The target was 2-amino-4-hydroxy-6-hydroxymethyldihydropteridine pyrophosphokinase from Pseudomonadota.

Target sequence: MTTADPGNAATGCIAYVALGANLGRPIDTLKAALTELAGLPAARLRARSSLYRTAPVGLKQQPDFINAVACLDIPDRRLLPPQALLAALFAIEERFGRQRSVPNAARTLDLDLLLYGEERLHTPQLMLPHPRMHQRAFVLAPLLEIAPDCMIPGHGAATTLLAACRDQTIEKLNLPC

Starting binder sequence: MDIYMLYILLLIYKNSKNAEEFMERFAYYMHRQYGDPDDSGLSKFLQKMKKKSKTMTLEEFAKEFIKEFSKFLSQ

Computed backbone of the complex, before any changes:
Amino acid sequence: MTTADPGNAATGCIAYVALGANLGRPIDTLKAALTELAGLPAARLRARSSLYRTAPVGLKQQPDFINAVACLDIPDRRLLPPQALLAALFAIEERFGRQRSVPNAARTLDLDLLLYGEERLHTPQLMLPHPRMHQRAFVLAPLLEIAPDCMIPGHGAATTLLAACRDQTIEKLNLPC
Amino acid sequence: MDIYMLYILLLIYKNSKNAEEFMERFAYYMHRQYGDPDDSGLSKFLQKMKKKSKTMTLEEFAKEFIKEFSKFLSQ
Repeated sequence: MTTADPGNAATGCIAYVALGANLGRPIDTLKAALTELAGLPAARLRARSSLYRTAPVGLKQQPDFINAVACLDIPDRRLLPPQALLAALFAIEERFGRQRSVPNAARTLDLDLLLYGEERLHTPQLMLPHPRMHQRAFVLAPLLEIAPDCMIPGHGAATTLLAACRDQTIEKLNLPC
Repeated sequence: MDIYMLYILLLIYKNSKNAEEFMERFAYYMHRQYGDPDDSGLSKFLQKMKKKSKTMTLEEFAKEFIKEFSKFLSQ
């Protein structure tokens, strides 16, 4: 075993997470969720997009969504594999949802795993890339803000994909801190 | 079934009042991460378990769910 073999271990990677909320105070919810992401063990919050507003699809009586994308640095994939990251995201969501005893299981926060390095997974428990990210302006626009050269495995350049979503209205918010 | 999925099911169980809520939470979770649960048997699995959720206690349903989901995943 050599002491200076830079290619022998599982290296780090970048993961992207989509954040969405439309119930209660969604801007405050996303800000709090970003803090939770920054505190994940074995991960570091590398970047976050601006907040974006979008109209709800299919359900006209819901408030607008507030969306963002976060970039996580994962220094050691063995400590936080894709399935573990997904479970950690779910645990965060449940903490936000536990404050409401709603019979139809409504949620205040969605955290979706979009990309985990170059991984392509097709299992009943996890699909990567996220199966619908390539069709969603509310994912692609914030993603491109923080990763302008992003290529989505199996789908190509995110810039091209966003151009195909022109029928989806989305507004970038310029909020003071 | 891996330990991460079991952890997710535990959280759903802990935060559900009854079997129907467990099923609603699980279905929502699956819909978000997966595409359309159409032809692969997932839709049939979800429909079957939704039906059972109407007639079982939460504890009975969770045990039945773990058994049936493990069986589904092994296919």

All structures and changes in binding described here were computational predictions, and none was checked by measurement.

The first mutant carried Y34L, in the loop after the binder's second helix. Y34 had packed against target T123, P124 and M127, and its backbone had hydrogen-bonded to target R132. The modelled interface improved, and this mutant became the running best. L34 lay against target P124, Q125 and L126, without the bond to R132. A compact, branched hydrophobic side chain may have fitted this target loop more closely than a long phenol.

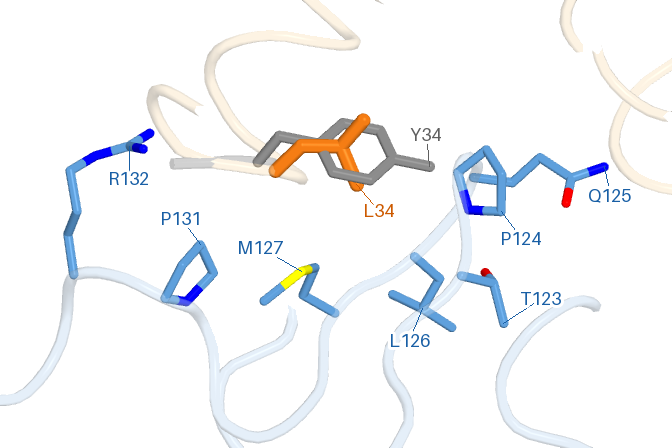
Y34L beside target residues T123 to M127 and R132, with the old side chain in gray, the new one in orange and the target's residues in blue. In every panel, a dashed line is a polar contact in that particular model; the text goes by what most predictions agree on, which may be fewer bonds.

Q33N shortened the neighboring residue in the binder's second helix, where glutamine had rested on target L86. It came out behind in the prediction and was dropped. N33 formed a backbone-to-backbone hydrogen bond with target M127 but no longer reached L86. Binder L34 regained the backbone bond to target R132 while leaving Q125 and L126. The lost packing may have outweighed the added hydrogen bonds in this background.

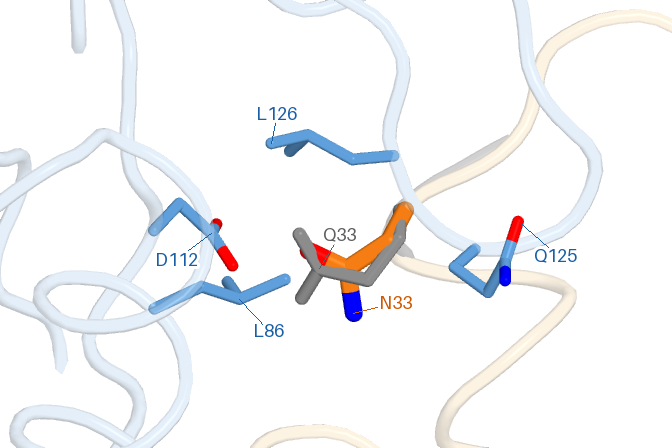
Q33N with target L86, D112, Q125 and L126.

Y4F+R32N+L73I touched three of the binder's helices. Y4, in the first, had packed on target P81, Q83 and A84, and L73, in the fourth, on target P124 and Q125. R32, in the second, had formed salt bridges with target E93, D110 and D112 and hydrogen-bonded to the target's L111 backbone. Predicted binding was sharply reduced. F4 and I73 kept their predecessors' partners, whereas N32 retained only the position's backbone bonds to target H130 and R132. Removing a positive charge from an acidic cluster was the likeliest cause, although the edits were not separated.

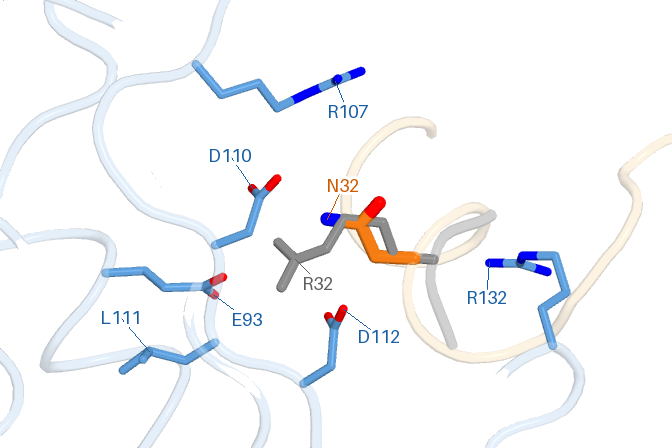
R32N with target E93, R107, D110, L111, D112 and R132.

D36N removed a negative charge from a binder loop residue that had only grazed target R132. The edit was predicted to be harmless but offered no gain, so it was not kept. N36 stayed just as peripheral, and binder L34 lost touch with target Q125 at no evident cost. The aspartate had probably been too loosely associated with the arginine for its charge to matter.

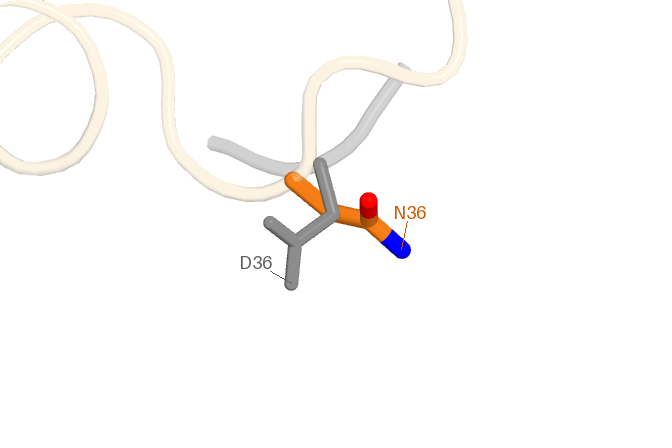
D36N, with no target residue near enough to be drawn.

With Q33D, an acid replaced the binder glutamine that lay against target L86. The modelled interface deteriorated badly. D33 gained a salt bridge with target R136 and hydrogen bonds with H130 and R132, but it left L86 and sat close to the negatively charged target D112. Binder R32 also lost its salt bridges to target D110 and D112. An extra carboxylate beside the acidic cluster appeared to have disrupted more than its own new bonds could repay.

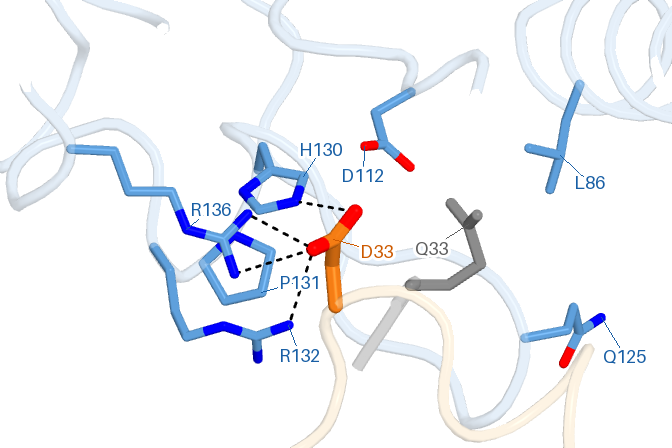
Q33D with target L86, D112, H130, R132 and R136.

The next mutant was I12M+R32K+F69Y. In the binder's first helix, I12 had packed on target F90. R32 had engaged target E93, D110 and D112, while F69, in the fourth helix, had made no consistent contact with the target. The combination came out ahead in the prediction, and all three edits entered the running best. M12 still lay on F90, K32 preserved the salt bridges and the bond to the target's L111 backbone, and Y69 brushed target P124 and Q125. A more adaptable side chain on F90 or a slightly longer reach toward the target loop could have helped, but no single edit could be credited.

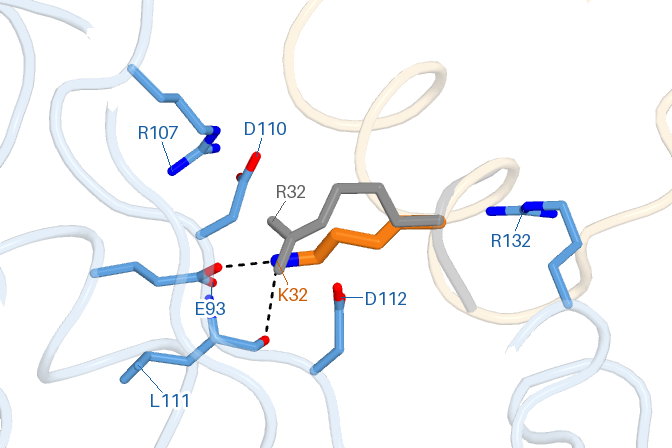
R32K with target E93, R107, D110, L111, D112 and R132.

Y69Q then exchanged that binder tyrosine, with its light touch on target P124 and Q125, for a flexible amide. Predicted binding was reduced, and Y69 stayed. Q69 had no lasting target contact, and binder L73 slipped off target Q125. Since the tyrosine's own contact had been so faint, its ring may have served mainly to support the binder's packing beside this loop.

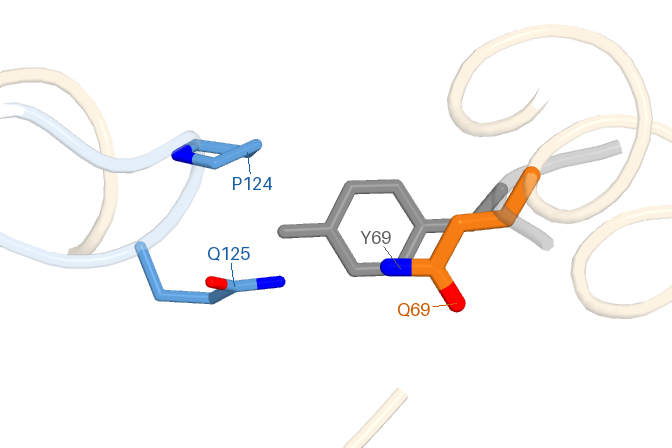
Y69Q with target P124 and Q125.

K32Y+L34M+L73Y altered the binder lysine paired with target E93, D110 and D112, along with two binder leucines. L34 had covered target P124 through M127, and L73 had packed on P124 and Q125. This mutant fell far behind in the prediction. The binder could not be placed on the target with confidence, so there were no new contacts to interpret. Tyrosine could not have replaced the lysine's charge, and the other edits might have crowded the target loop, but their shares of the loss remained unknown.

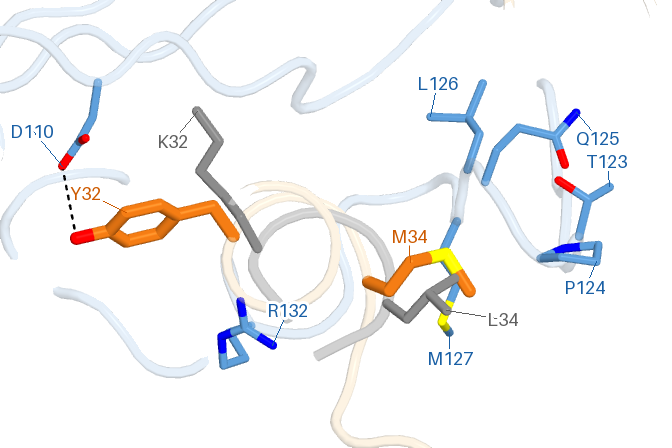
K32Y and L34M with target D110, T123 to M127 and R132.

Q33N was tried again, now on the running best containing M12, K32 and Y69, in which binder Q33 still packed on target L86. This time predicted binding was essentially unchanged, and the glutamine was retained. N33 again made the backbone bond with target M127, but it also stayed on L86, and binder L34 kept its packing. That may explain the difference from the earlier attempt: the shorter amide seemed tolerable when the surrounding nonpolar contacts survived.

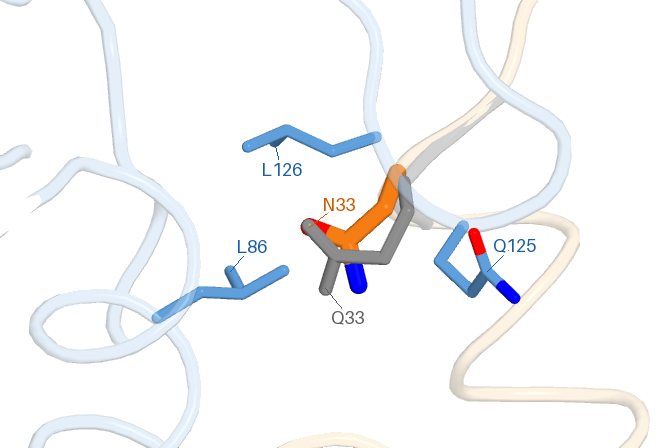
Q33N with target L86, Q125 and L126.

In D2N+Y29R+Y69V, the most engaged of the original binder residues was Y29, in the second helix, which had packed on target L86 and F90. D2, near the binder's N-terminus, had only skimmed target Q83, and Y69 had skimmed P124 and Q125. The set was predicted to be very harmful. R29 stayed on F90 and formed a salt bridge with target E93, but it lost L86 and approached the positive target R107. N2 barely reached target Q125, and V69 made no stable contact. Putting a charge on a hydrophobic patch and removing the ring at binder position 69 were both plausible causes.

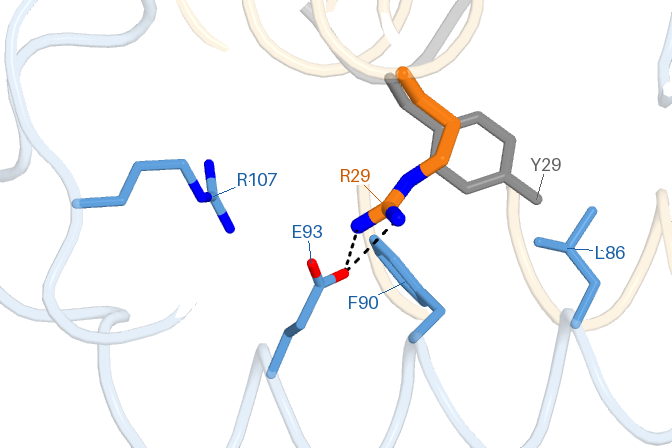
Y29R with target L86, F90, E93 and R107.

G41A added a methyl group in the binder's third helix, at a position with no regular target contact. The mutant came out level in the prediction and was not adopted. A41 likewise stayed clear of the target. Alanine generally favors a helix more than glycine does, but any such benefit did not show at the modelled interface.

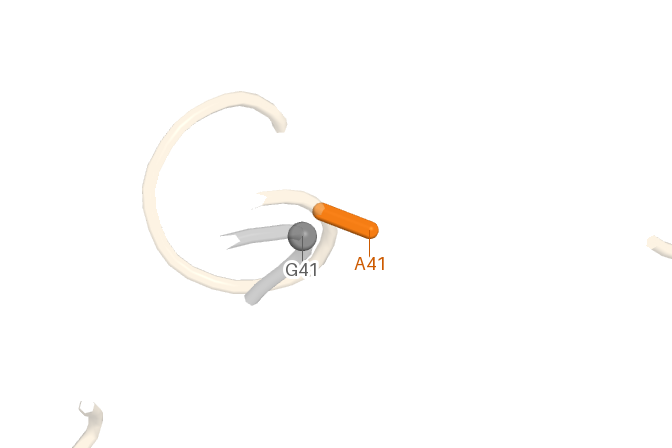
G41A, with no target residue within drawing range.

E24V replaced a glutamate in the binder's second helix that had formed no persistent contact with the target. The modelled interface neither improved nor deteriorated appreciably, and the running best stood. V24 found no partner either, which suggested that the target was largely indifferent to this side chain.

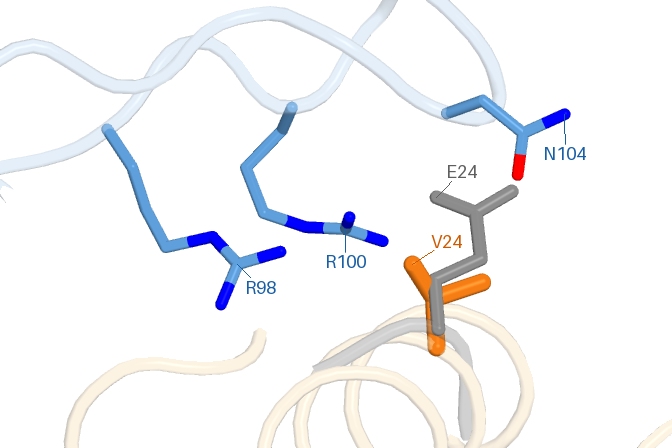
E24V with target R98, R100 and N104.

Y29F took the hydroxyl off the binder ring that packed on target L86 and F90. The edit was predicted to be helpful and joined the running best. F29 kept both partners. Elsewhere, binder N15 gained a hydrogen bond to target R98, and the backbones of binder Q33 and L34 bonded to target M127 and R132, respectively. Those backbone bonds had also appeared in mutants that brought no gain, so they were unlikely to be the whole explanation. More probably, a fully nonpolar ring suited the patch because it left no hydroxyl needing water or a partner.

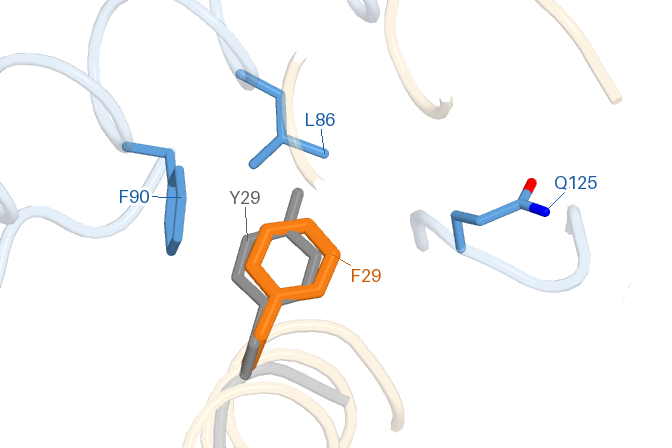
Y29F with target L86, F90 and Q125.

F29R put arginine at the same binder position, this time as a lone edit, in place of the ring on target L86 and F90. Predicted binding was greatly reduced. R29 still lay against both residues but formed no salt bridge. The partners alone therefore did not explain the result, and the likely cost was holding a charged group against a nonpolar surface. This also suggested that the arginine could have accounted for much of the loss in D2N+Y29R+Y69V.

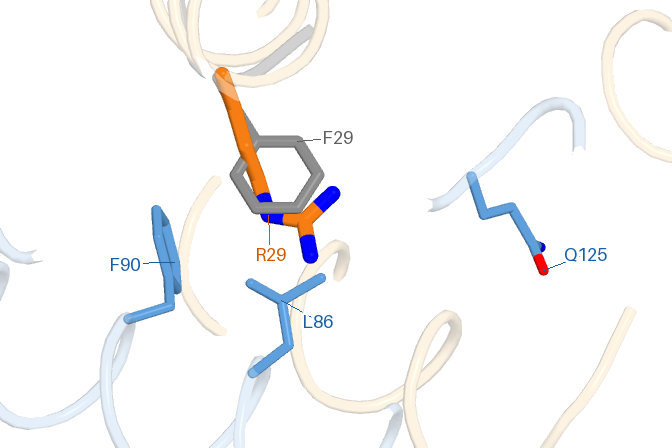
F29R with target L86, F90 and Q125.

K32M substituted an uncharged side chain of similar length for the binder lysine that bridged to target E93, D110 and D112 and bonded to the L111 backbone. The modelled interface deteriorated. M32 made only glancing contact with target D110, D112 and H130, and the backbone bonds from binder Q33 and L34 to the target disappeared as well. This single edit supported the inference that the site needed a positive, hydrogen-bonding tip in addition to length.

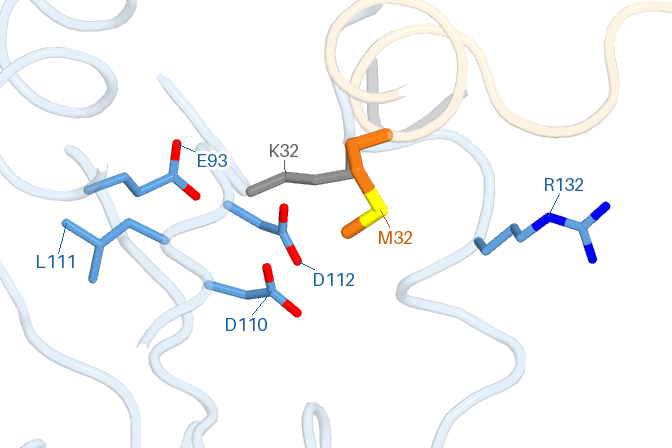
K32M with target E93, D110, L111, D112 and R132.

I8R changed a residue in the binder's first helix that had sat on target A87 and F90. It came out far behind in the prediction. R8 touched the same residues but gained no acidic partner, and binder N15 lost its hydrogen bond to target R98. New contacts from binder Y7 and Q33 did not make up the difference. As at binder position 29, a charge probably fitted poorly on the hydrophobic face of this target helix.

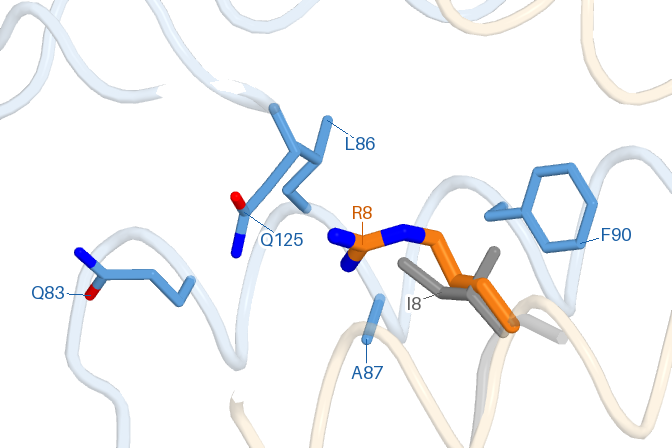
I8R with target Q83, L86, A87, F90 and Q125.

Y7H+I8Y+R25K combined two edits in the binder's first helix with one in its second. Y7 had lightly touched target A87 and A91, I8 had packed on A87 and F90, and R25 had formed a salt bridge with target E94 while lying near R107. Together they were predicted to be strongly harmful. H7 remained marginal, and K25 kept the salt bridge. Y8 spread across target L86, A87, F90 and Q125 and hydrogen-bonded to the backbone of Q83 and A87, while binder Y4 lost target P81. Despite its added contacts, the large polar ring may have displaced the binder's helix, although the effect of I8Y was not isolated.

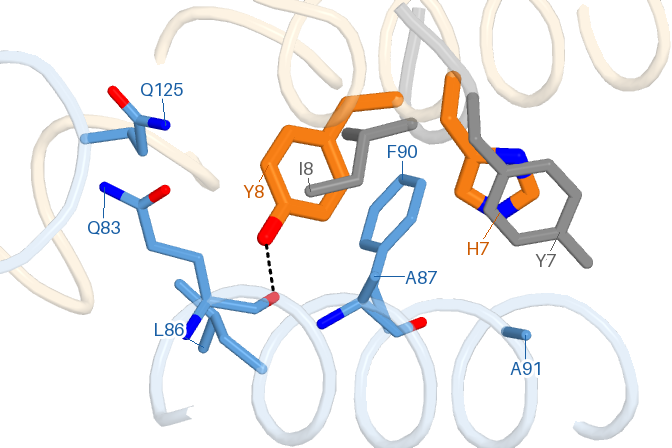
I8Y and Y7H with target Q83, L86, A87, F90, A91 and Q125.

K32R restored the original binder residue where lysine had been pairing with target E93, D110 and D112. Predicted binding was about the same, so K32 remained. R32 made the same salt bridges and the same bond to the target's L111 backbone. Either basic residue evidently suited the site, which hinted that the earlier gain from I12M+R32K+F69Y had owed more to the other two edits.

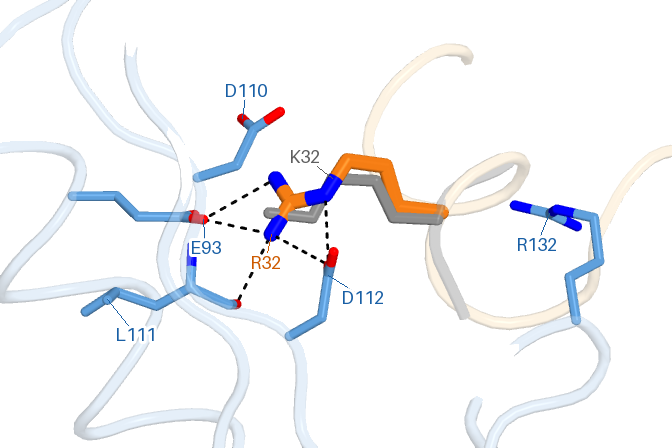
K32R with target E93, D110, L111, D112 and R132.

The best design overall carried I12M+Y29F+R32K+Y34L+F69Y. It came out far ahead of the starting binder in the prediction, and its interface was modelled with confidence.

Final binder sequence: MDIYMLYILLLMYKNSKNAEEFMERFAYFMHKQLGDPDDSGLSKFLQKMKKKSKTMTLEEFAKEFIKEYSKFLSQ

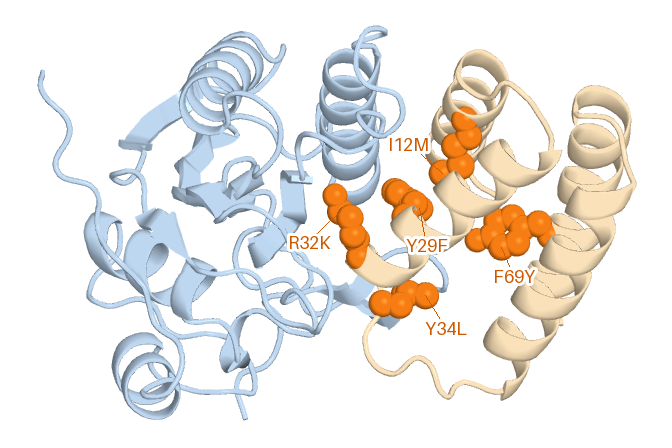
The whole final complex, with the target in pale blue, the binder in pale orange and the side chains that differ from the start as orange spheres.

The predictions favored a binder that covered the target's L86, A87 and F90 with nonpolar side chains and placed a positive charge in the adjacent cluster of E93, D110 and D112. On the hydrophobic side, that meant isoleucine at binder position 8 and phenylalanine at 29, with L11 and M12 also lying on target F90. At the acidic cluster, it meant lysine or arginine at binder position 32, followed by a neutral amide at 33, most reliably a glutamine reaching target L86. Against the target loop around P124, the predictions preferred leucine at binder position 34 and an aromatic ring at 69. Binder Y4, M5, N15, R25, Y28, H31 and L73 supplied further contacts, but none was tested alone.

The predictions disfavored arginine at binder positions 8 and 29, an uncharged residue at 32, an acid at 33 and, less certainly, a bulky tyrosine at 8. The edits at binder positions 24, 36 and 41 made little difference. Extra hydrogen bonds or salt bridges did not rescue mutants that mismatched the target's hydrophobic patch or disturbed the pairing with its acidic cluster.